# Tuning a minibinder against a gamma-glutamylcyclotransferase family protein

The starting design is a helical minibinder of 90 residues. It lays its fourth helix across its target, a gamma-glutamylcyclotransferase family protein from Bacillaceae, with helices 1 and 3 adding further contacts.

Target sequence: MKKTVLVFVYGSLLKDEVNHYMMKNYPCLAENVWIYGRLFDARLEYPFLIIDDHKKVLGELYEVPVIDVPILDEFEDYNPIGTDNLYERKVVTVHKEDKTWEAFVYVCNQEEMLVNEIMEDSWRAFRNKPISHS

Starting binder: MSYRELLERYIEAASRILSKGYPGIDAEKILETLRRARDGEFSDESREAFKEQLEAVYEYVDSDDPEAMEDAVLLGSMILSILEKDEASR

Backbone model:
Amino acid sequence: MKKTVLVFVYGSLLKDEVNHYMMKNYPCLAENVWIYGRLFDARLEYPFLIIDDHKKVLGELYEVPVIDVPILDEFEDYNPIGTDNLYERKVVTVHKEDKTWEAFVYVCNQEEMLVNEIMEDSWRAFRNKPISHS
Amino acid sequence: MSYRELLERYIEAASRILSKGYPGIDAEKILETLRRARDGEFSDESREAFKEQLEAVYEYVDSDDPEAMEDAVLLGSMILSILEKDEASR
Repeated sequence: MKKTVLVFVYGSLLKDEVNHYMMKNYPCLAENVWIYGRLFDARLEYPFLIIDDHKKVLGELYEVPVIDVPILDEFEDYNPIGTDNLYERKVVTVHKEDKTWEAFVYVCNQEEMLVNEIMEDSWRAFRNKPISHS
Repeated sequence: MSYRELLERYIEAASRILSKGYPGIDAEKILETLRRARDGEFSDESREAFKEQLEAVYEYVDSDDPEAMEDAVLLGSMILSILEKDEASR
């Protein structure tokens, strides 16, 4: 029997984002789900997340076979026995309306990446915002 | 990092996790089998021991405890990594 876990994604793995191909064969259980957290842009093509109970971050929820979790870890450059990972894998509560799920999420582990807080509630909303100099 | 060095780190991480105590998981069997893999002594008995323990570890993936879920995935990924490497060498 193949066991699965849930994974919450919020950046380049989202539908219509550059790395979504990694999730293509996994069922998307829910879209427009959210967690308590804050997003940051370090002028890269992907955001950084921290857990925080004052804001919400929108994302998508996927069902991933446990055997495939190391593939995602490698993509995120996360070594569970390492000390200098860019991201850490954590378990969070994911919400939509009256439903909740426990899911893995990759959170920022490098304070220097917390350069510019994203005020929008999703990476997609931030990325699609017109450039402003004000 | 060499494969031997990776397995030494696996043993350290597994020791820390298994010291917490997880009913149904045989800590000494997992650690002994990891050491056999590190030392180039991974046998058919070692493979069967890992297959048995993988099932026990995965019972914790559905746990209500986030720490147990994280520990189960880490232990499981170590075991699977070694099983897959052994299968590829056949």

Binder helix 4 meets a largely nonpolar surface that includes the target's helical Ile67, Val69 and Pro70 and its strand residues Val91 and Phe104. Helix 3 reaches target Lys3 and Val66, and helix 1 reaches target Ile81.

Every structure and binding effect described here comes from computation, and none has been measured. Each variant is built on and compared with the best design so far, called the template. Residues belong to the binder unless marked as the target's.

## Helix 4 and its flanking helices

Problem. Arg9 rests against target Ile81, Val61 against target Val66, and Pro66 against target Val91. Is the combination Arg9→Leu, Val61→Leu and Pro66→Leu likely to strengthen binding?

Solution. No, it probably weakens it, and the starting design remains the template. The variant cannot be placed reliably on the target, so its contacts offer no explanation.

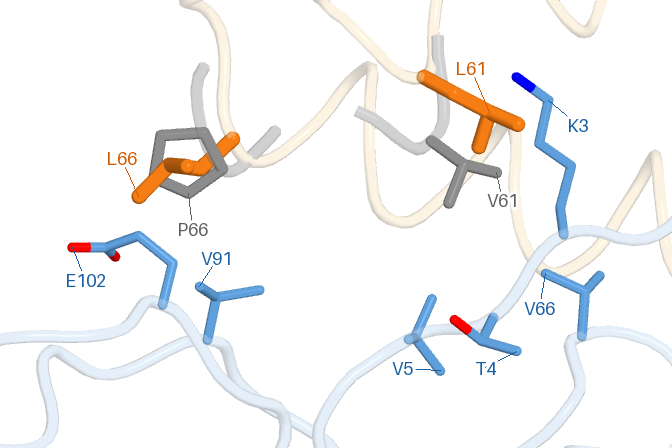
Val61→Leu and Pro66→Leu near target Lys3, Val66 and Val91, with old side chains gray, new ones orange and target residues blue. The close-ups each come from a single predicted structure, whose polar contacts are dashed; some don't hold up in repeat predictions, and the text doesn't count them.

Problem. On helix 4, Met69 touches target Val91 and Leu80 touches target Ile67. Up, down, or flat: predicted binding after Met69→Val and Leu80→Tyr?

Solution. Down, and neither change is kept. No dependable binding arrangement emerges. Valine is shorter than methionine and less suited to a helix, while tyrosine needs more room than leucine, so either could be responsible.

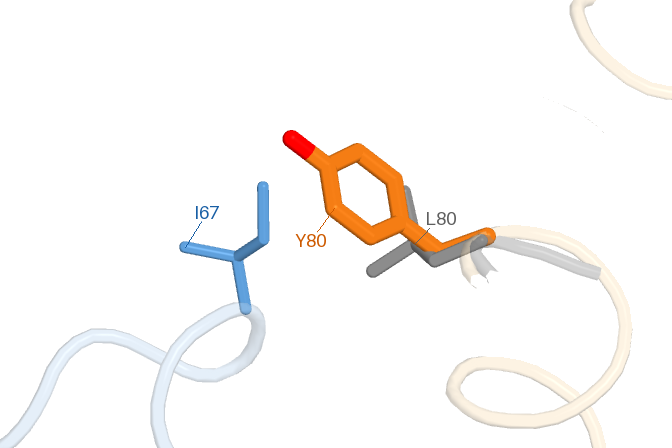
Leu80→Tyr beside target Ile67, with the variant laid onto the template's pose.

Problem. Val73 sits against target Val69 and Phe104, while Glu84 only grazes target Ile67. Suppose Val73→Glu and Glu84→Phe were introduced. What would happen to binding?

Solution. It would probably weaken, so the template stands. The variant's placement is uncertain. A plausible cause is the cost of stripping water from a carboxylate to set it against nonpolar side chains, though Phe84 may contribute.

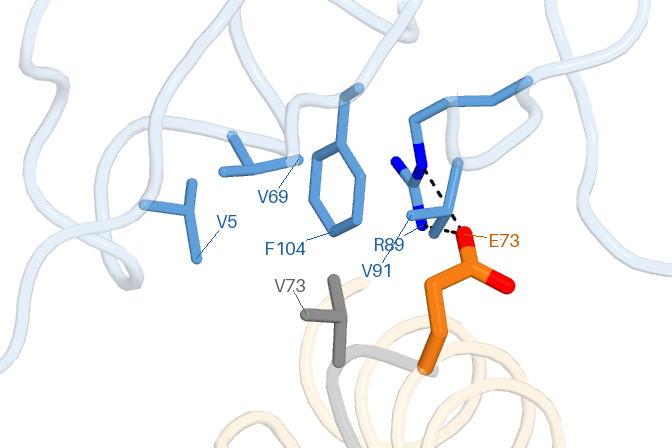
Val73→Glu among target Val5, Val69, Val91 and Phe104.

Problem. Arg9 and Tyr10, on helix 1, both lean on target Ile81. Are Arg9→Leu and Tyr10→Met likely to strengthen binding?

Solution. No, they are probably neutral, and they are not carried forward. Leu9 keeps the contact with target Ile81, Met10 nearly loses it, and Ala13 joins in. The small gains and losses may cancel.

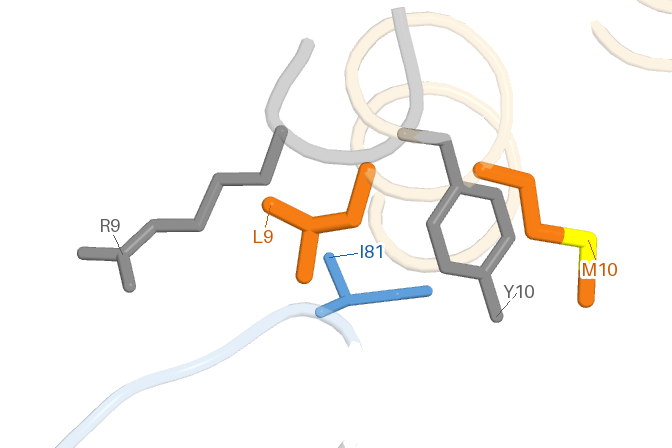
Arg9→Leu and Tyr10→Met beside target Ile81.

Problem. Tyr58, on helix 3, lies against target Lys3 and Val66, and Pro66 meets target Val91. Up, down, or flat: predicted binding after Tyr58→Ser and Pro66→Phe?

Solution. Down, leaving the template as it is. The modelled complex is too uncertain to read. Serine may give up the ring's useful surface, or phenylalanine may fit poorly at the start of helix 4.

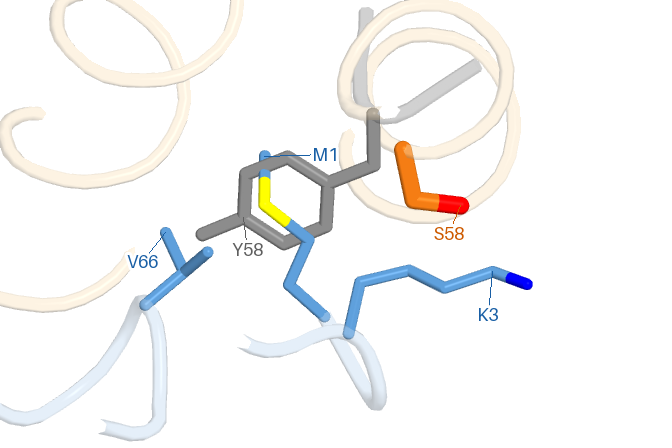
Tyr58→Ser near target Met1, Lys3 and Val66.

## Around the target's Val91 and neighboring loops

Problem. Leu6, on helix 1, brushes target Ile81. Glu70 touches target Val91 and hydrogen-bonds to its backbone. Suppose Leu6→Val and Glu70→Asp were made. How would binding respond?

Solution. Probably with little change at all, so the template stays. Val6 has no lasting contact, and Asp70 trades the contacts with target Val91 for a salt bridge to target Arg89. The trade appears roughly even.

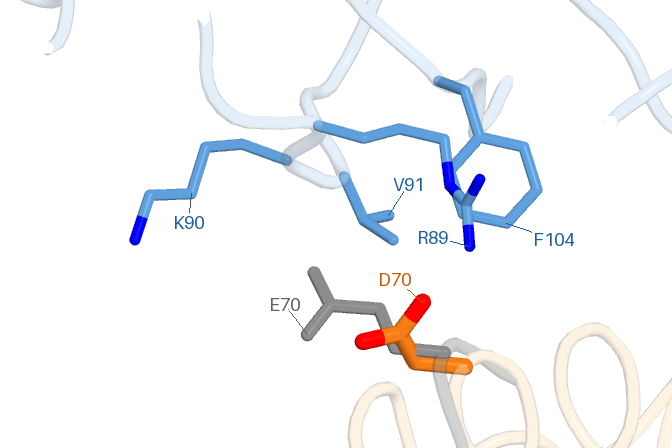
Glu70→Asp near target Arg89, Lys90, Val91 and Phe104.

Problem. Met69 contacts target Val91, and Leu74 contacts target Pro80. Are Met69→Leu and Leu74→Met likely to strengthen binding?

Solution. No, they probably weaken it, and both are dropped. The variant has no trustworthy pose. Since both positions stay nonpolar, side-chain shape may be what matters here.

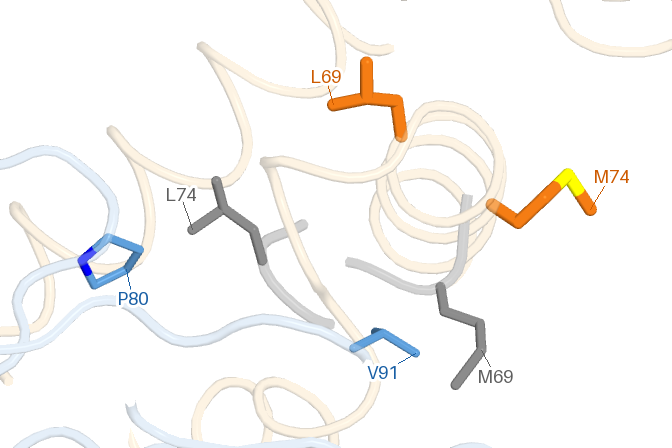
Met69→Leu and Leu74→Met near target Val91 and Pro80, overlaid on the template's pose.

Problem. Met69 still rests on target Val91, and Leu80 on target Ile67. Up, down, or flat: predicted binding after Met69→Lys and Leu80→Glu?

Solution. Up, and this variant becomes the template. Lys69 reaches both Val91 and Phe104 of the target, while Glu80 keeps the contact with target Ile67. Ala13 gains a contact with target Ile81, and Glu70 loses its backbone hydrogen bond. Lysine and glutamate can pack through their carbon stems while their charged tips stay in water, which may suit these sites, but their separate shares are unknown.

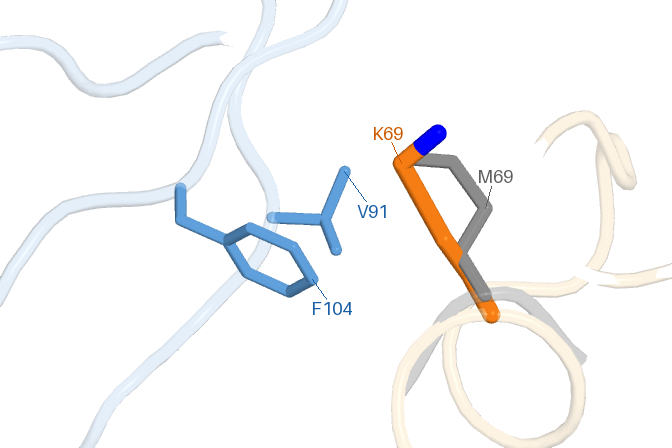
Met69→Lys beside target Val91 and Phe104.

Problem. Ala13 now touches target Ile81, Val61 touches target Lys3, and Ser81 skims target Ile67. Suppose Ala13→Phe, Val61→Glu and Ser81→Trp were introduced. What would happen to binding?

Solution. It would probably weaken greatly, and the changes are discarded. No reliable docking is found. Large rings in place of small side chains may crowd the interface or the binder's own helices, and the new charge could also play a part.

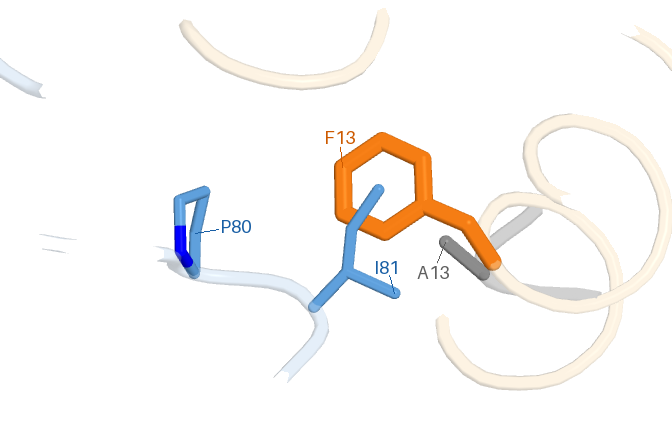
Ala13→Phe near target Pro80 and Ile81, superimposed on the template's pose.

Problem. Lys69 lies across target Val91 and Phe104. Arg9 just reaches target Ile81, as Ser81 does target Ile67. Are Arg9→Val, Lys69→Arg and Ser81→Ala likely to strengthen binding?

Solution. No, they probably weaken it, so the template holds. Arg69 keeps target Val91 but exchanges target Phe104 for Glu102. Val9 settles on target Ile81, Tyr58 gains target Val66, and Ala81 remains marginal. Losing the aromatic contact may outweigh those additions.

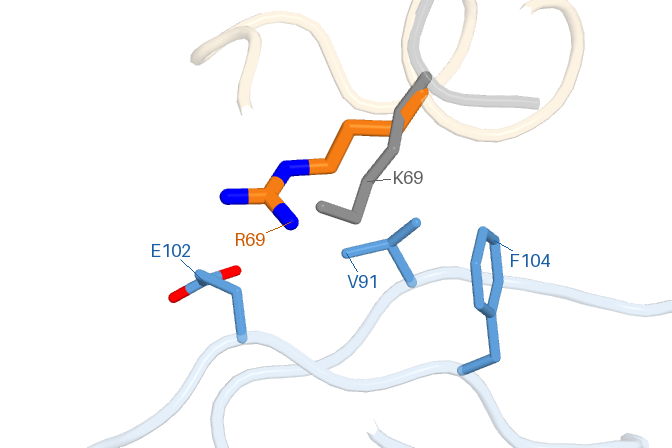
Lys69→Arg near target Val91, Glu102 and Phe104.

Problem. Along helix 4, Leu74 meets target Pro80, Ser81 grazes target Ile67, and Ala88 has no stable partner. Up, down, or flat: predicted binding after Leu74→Asp, Ser81→Leu and Ala88→Glu?

Solution. Up, and all three enter the template. Asp74 forms a salt bridge with target Arg89, despite lying near the like charge of target Asp73. Leu81 still hardly reaches target Ile67, and Glu88 has no steady contact. The salt bridge is the most visible explanation, although no variant isolates it.

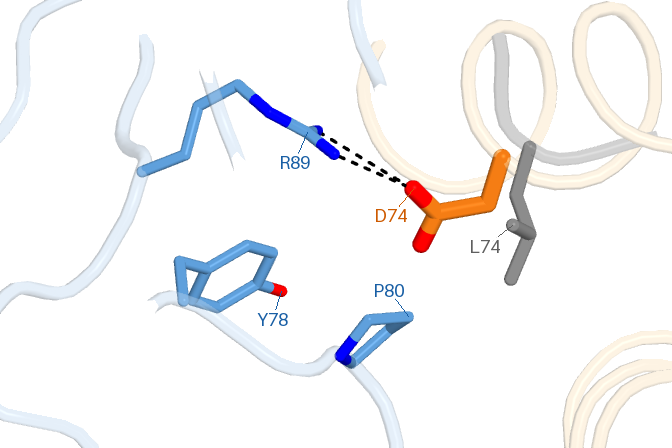
Leu74→Asp near target Tyr78, Pro80 and Arg89.

Problem. Tyr58 covers target Lys3 and Val66, and Lys69 covers target Val91 and Phe104. Suppose Tyr58→Arg and Lys69→Trp were made. How would binding respond?

Solution. It would probably weaken sharply, and neither is kept. Arg58 touches target Val66 and Ile67, and Trp69 adds target Glu102 to lysine's partners. Tyr10 gains target Ile81, and Glu59 forms a salt bridge with target Lys3. However, Glu70, Ser77 and Glu80 lose their respective contacts with target Phe104, Val66 and Ile67, suggesting that helix 4 sits less snugly.

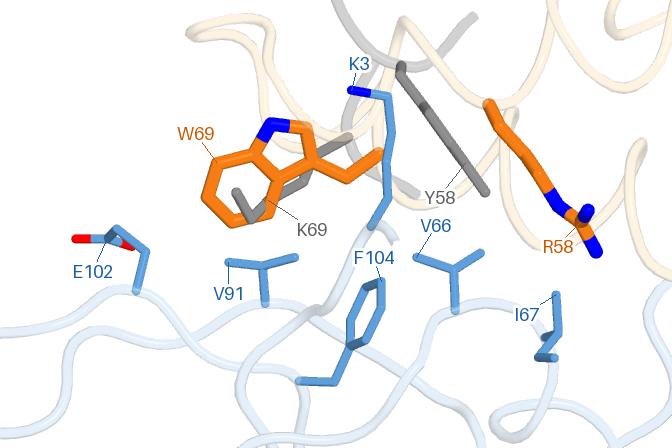
Tyr58→Arg and Lys69→Trp with target Lys3, Val66, Ile67, Val91, Glu102 and Phe104.

## The target's strands and adjoining helix

Problem. In the current template, Glu70 touches target Val91 and Phe104 and again hydrogen-bonds to that valine's backbone. Is Glu70→Ile likely to strengthen binding?

Solution. Yes, likely, and Ile70 joins the template. It keeps both packing contacts and gives up the hydrogen bond. That bond presumably does not repay the cost of holding a charge against this nonpolar patch.

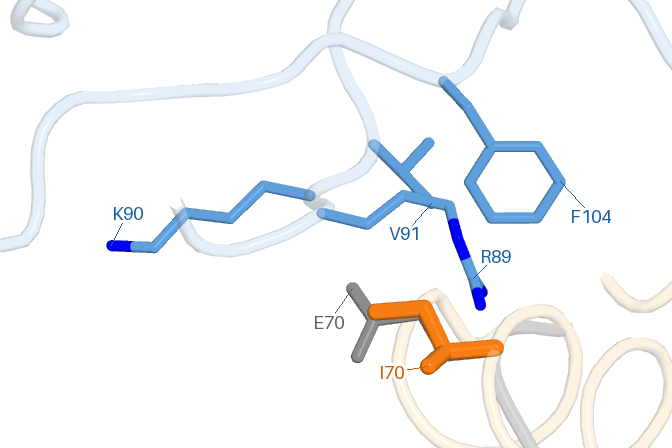
Glu70→Ile near target Arg89, Val91 and Phe104.

Problem. Pro66 rests on target Val91, and Ile70 on target Val91 and Phe104. Up, down, or flat: predicted binding after Pro66→Asp and Ile70→Ser?

Solution. Up, and both are carried forward. Ser70 hydrogen-bonds with target Arg89, through backbone as well as side-chain atoms. Asp66 still touches target Val91, though it is close to the negative target Glu102. A small, neutral hydroxyl may make polar contacts here more cheaply than a carboxylate, and aspartate often stabilizes the start of a helix. Either change could supply the gain.

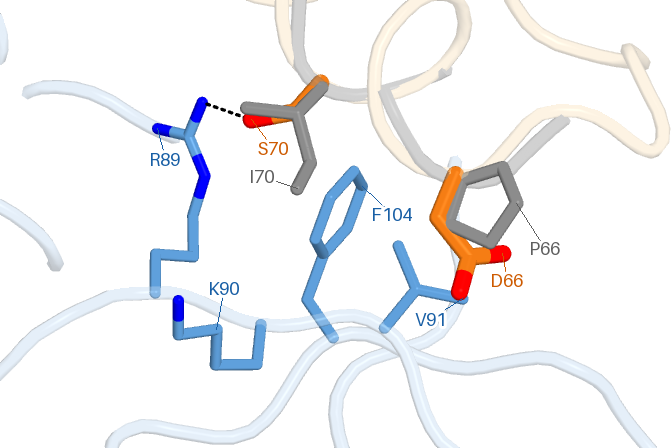
Pro66→Asp and Ile70→Ser near target Arg89, Lys90, Val91 and Phe104.

Problem. Lys69 contacts target Val91 and Phe104, while Ser77 nestles against target Val66 and Pro70. Suppose Lys69→Arg and Ser77→Thr were introduced. What would happen to binding?

Solution. It would probably weaken a great deal, so the template is unchanged. Arg69 again trades target Phe104 for Glu102, and Thr77 keeps serine's partners. The repeated trade casts suspicion on arginine, though threonine's extra methyl group may also crowd a close fit.

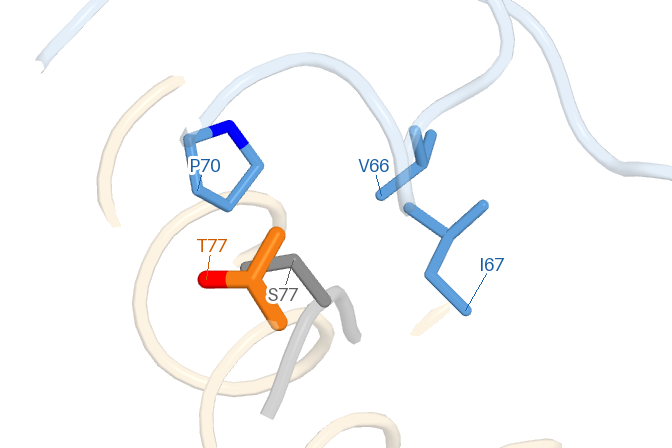
Ser77→Thr beside target Val66, Ile67 and Pro70.

Problem. Ser70 hydrogen-bonds to target Arg89, and Glu80 leans on target Ile67. Are Ser70→Tyr and Glu80→Ile likely to strengthen binding?

Solution. No, they probably weaken it, and both are set aside. Tyr70 touches target Lys90, Val91 and Phe104 and hydrogen-bonds to the valine's backbone, while Ile80 retains target Ile67. The binder shifts, bringing Leu6 and Tyr10 onto target Ile81 and Glu55 onto target Met1. Meanwhile Lys69 loses both partners and Tyr58 leaves target Lys3. The large ring may be displacing better contacts than it makes.

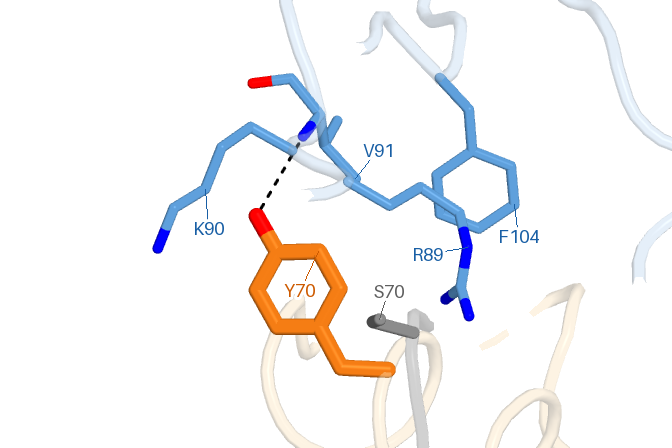
Ser70→Tyr among target Arg89, Lys90, Val91 and Phe104.

Problem. Arg9 now has no persistent target contact, and Tyr58 touches target Lys3. Up, down, or flat: predicted binding after Arg9→Val and Tyr58→Phe?

Solution. Flat, so the template stays. Val9 remains unengaged, Phe58 meets target Lys3 and Val66, and Glu80 gains a hydrogen bond to the backbone of target Ile67. The tyrosine hydroxyl appears dispensable.

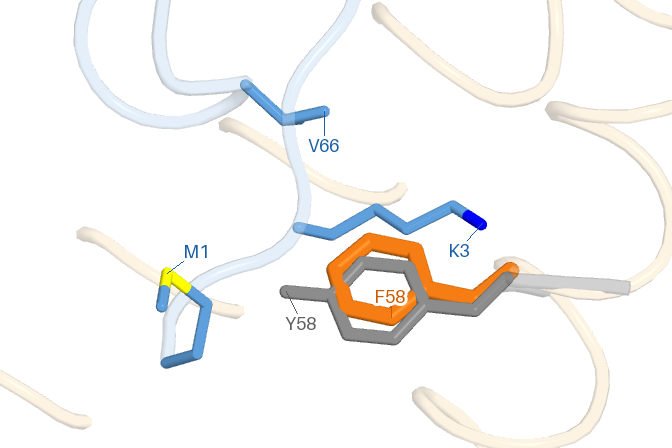
Tyr58→Phe near target Met1, Lys3 and Val66.

Problem. Asp66 touches target Val91 and lies near the like-charged target Glu102. Suppose Asp66→Phe were made. How would binding respond?

Solution. It would probably weaken, and Asp66 is retained. Phe66 lies against target Val91 and Glu102 with the repulsion gone, so the contacts do not explain the loss. Aspartate, like proline, may simply suit the start of a helix better.

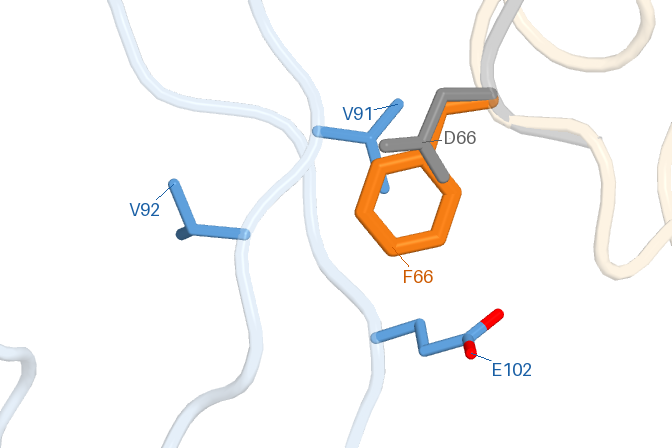
Asp66→Phe near target Val91, Val92 and Glu102.

## The whole interface

The best design overall is the template formed by adding Pro66→Asp and Ile70→Ser, and its predicted binding is far better than the starting design's. Relative to the start it carries Pro66→Asp, Met69→Lys, Glu70→Ser, Leu74→Asp, Leu80→Glu, Ser81→Leu and Ala88→Glu, and its interface is modelled with confidence.

Final binder: MSYRELLERYIEAASRILSKGYPGIDAEKILETLRRARDGEFSDESREAFKEQLEAVYEYVDSDDDEAKSDAVDLGSMIELILEKDEESR

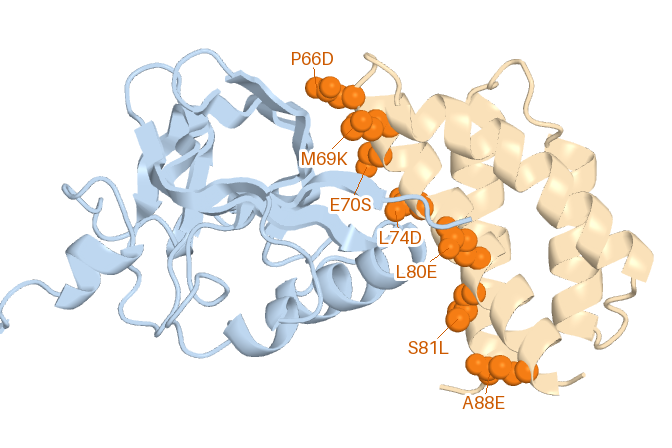
The final complex, with the target pale blue, the binder pale orange and side chains that differ from the start as orange spheres.

The predictions favor an interface carried by helix 4. Val73 supplies a nonpolar center against target Val69 and Phe104, a small Ser77 fits against target Val66 and Pro70, and a slender Lys69 spans target Val91 and Phe104. Target Arg89 is best served by polar partners, with hydrogen bonds from Ser70 and a salt bridge from Asp74. Aspartate suits position 66, and Glu80 and Glu84 rest on target Ile67. On helix 3, the favored arrangement surrounds target Lys3 with an aromatic ring at 58, Val61 and a salt bridge from Asp62. Helix 1 appears to contribute little.

The predictions disfavor phenylalanine at 66 and prefer isoleucine to glutamate at 70, each shown by a single change. With less certainty, because the changes come in groups, they also disfavor a charge at 73, arginine at 69, loss of the ring at 58, and bulky aromatic residues along the contact face of helix 4.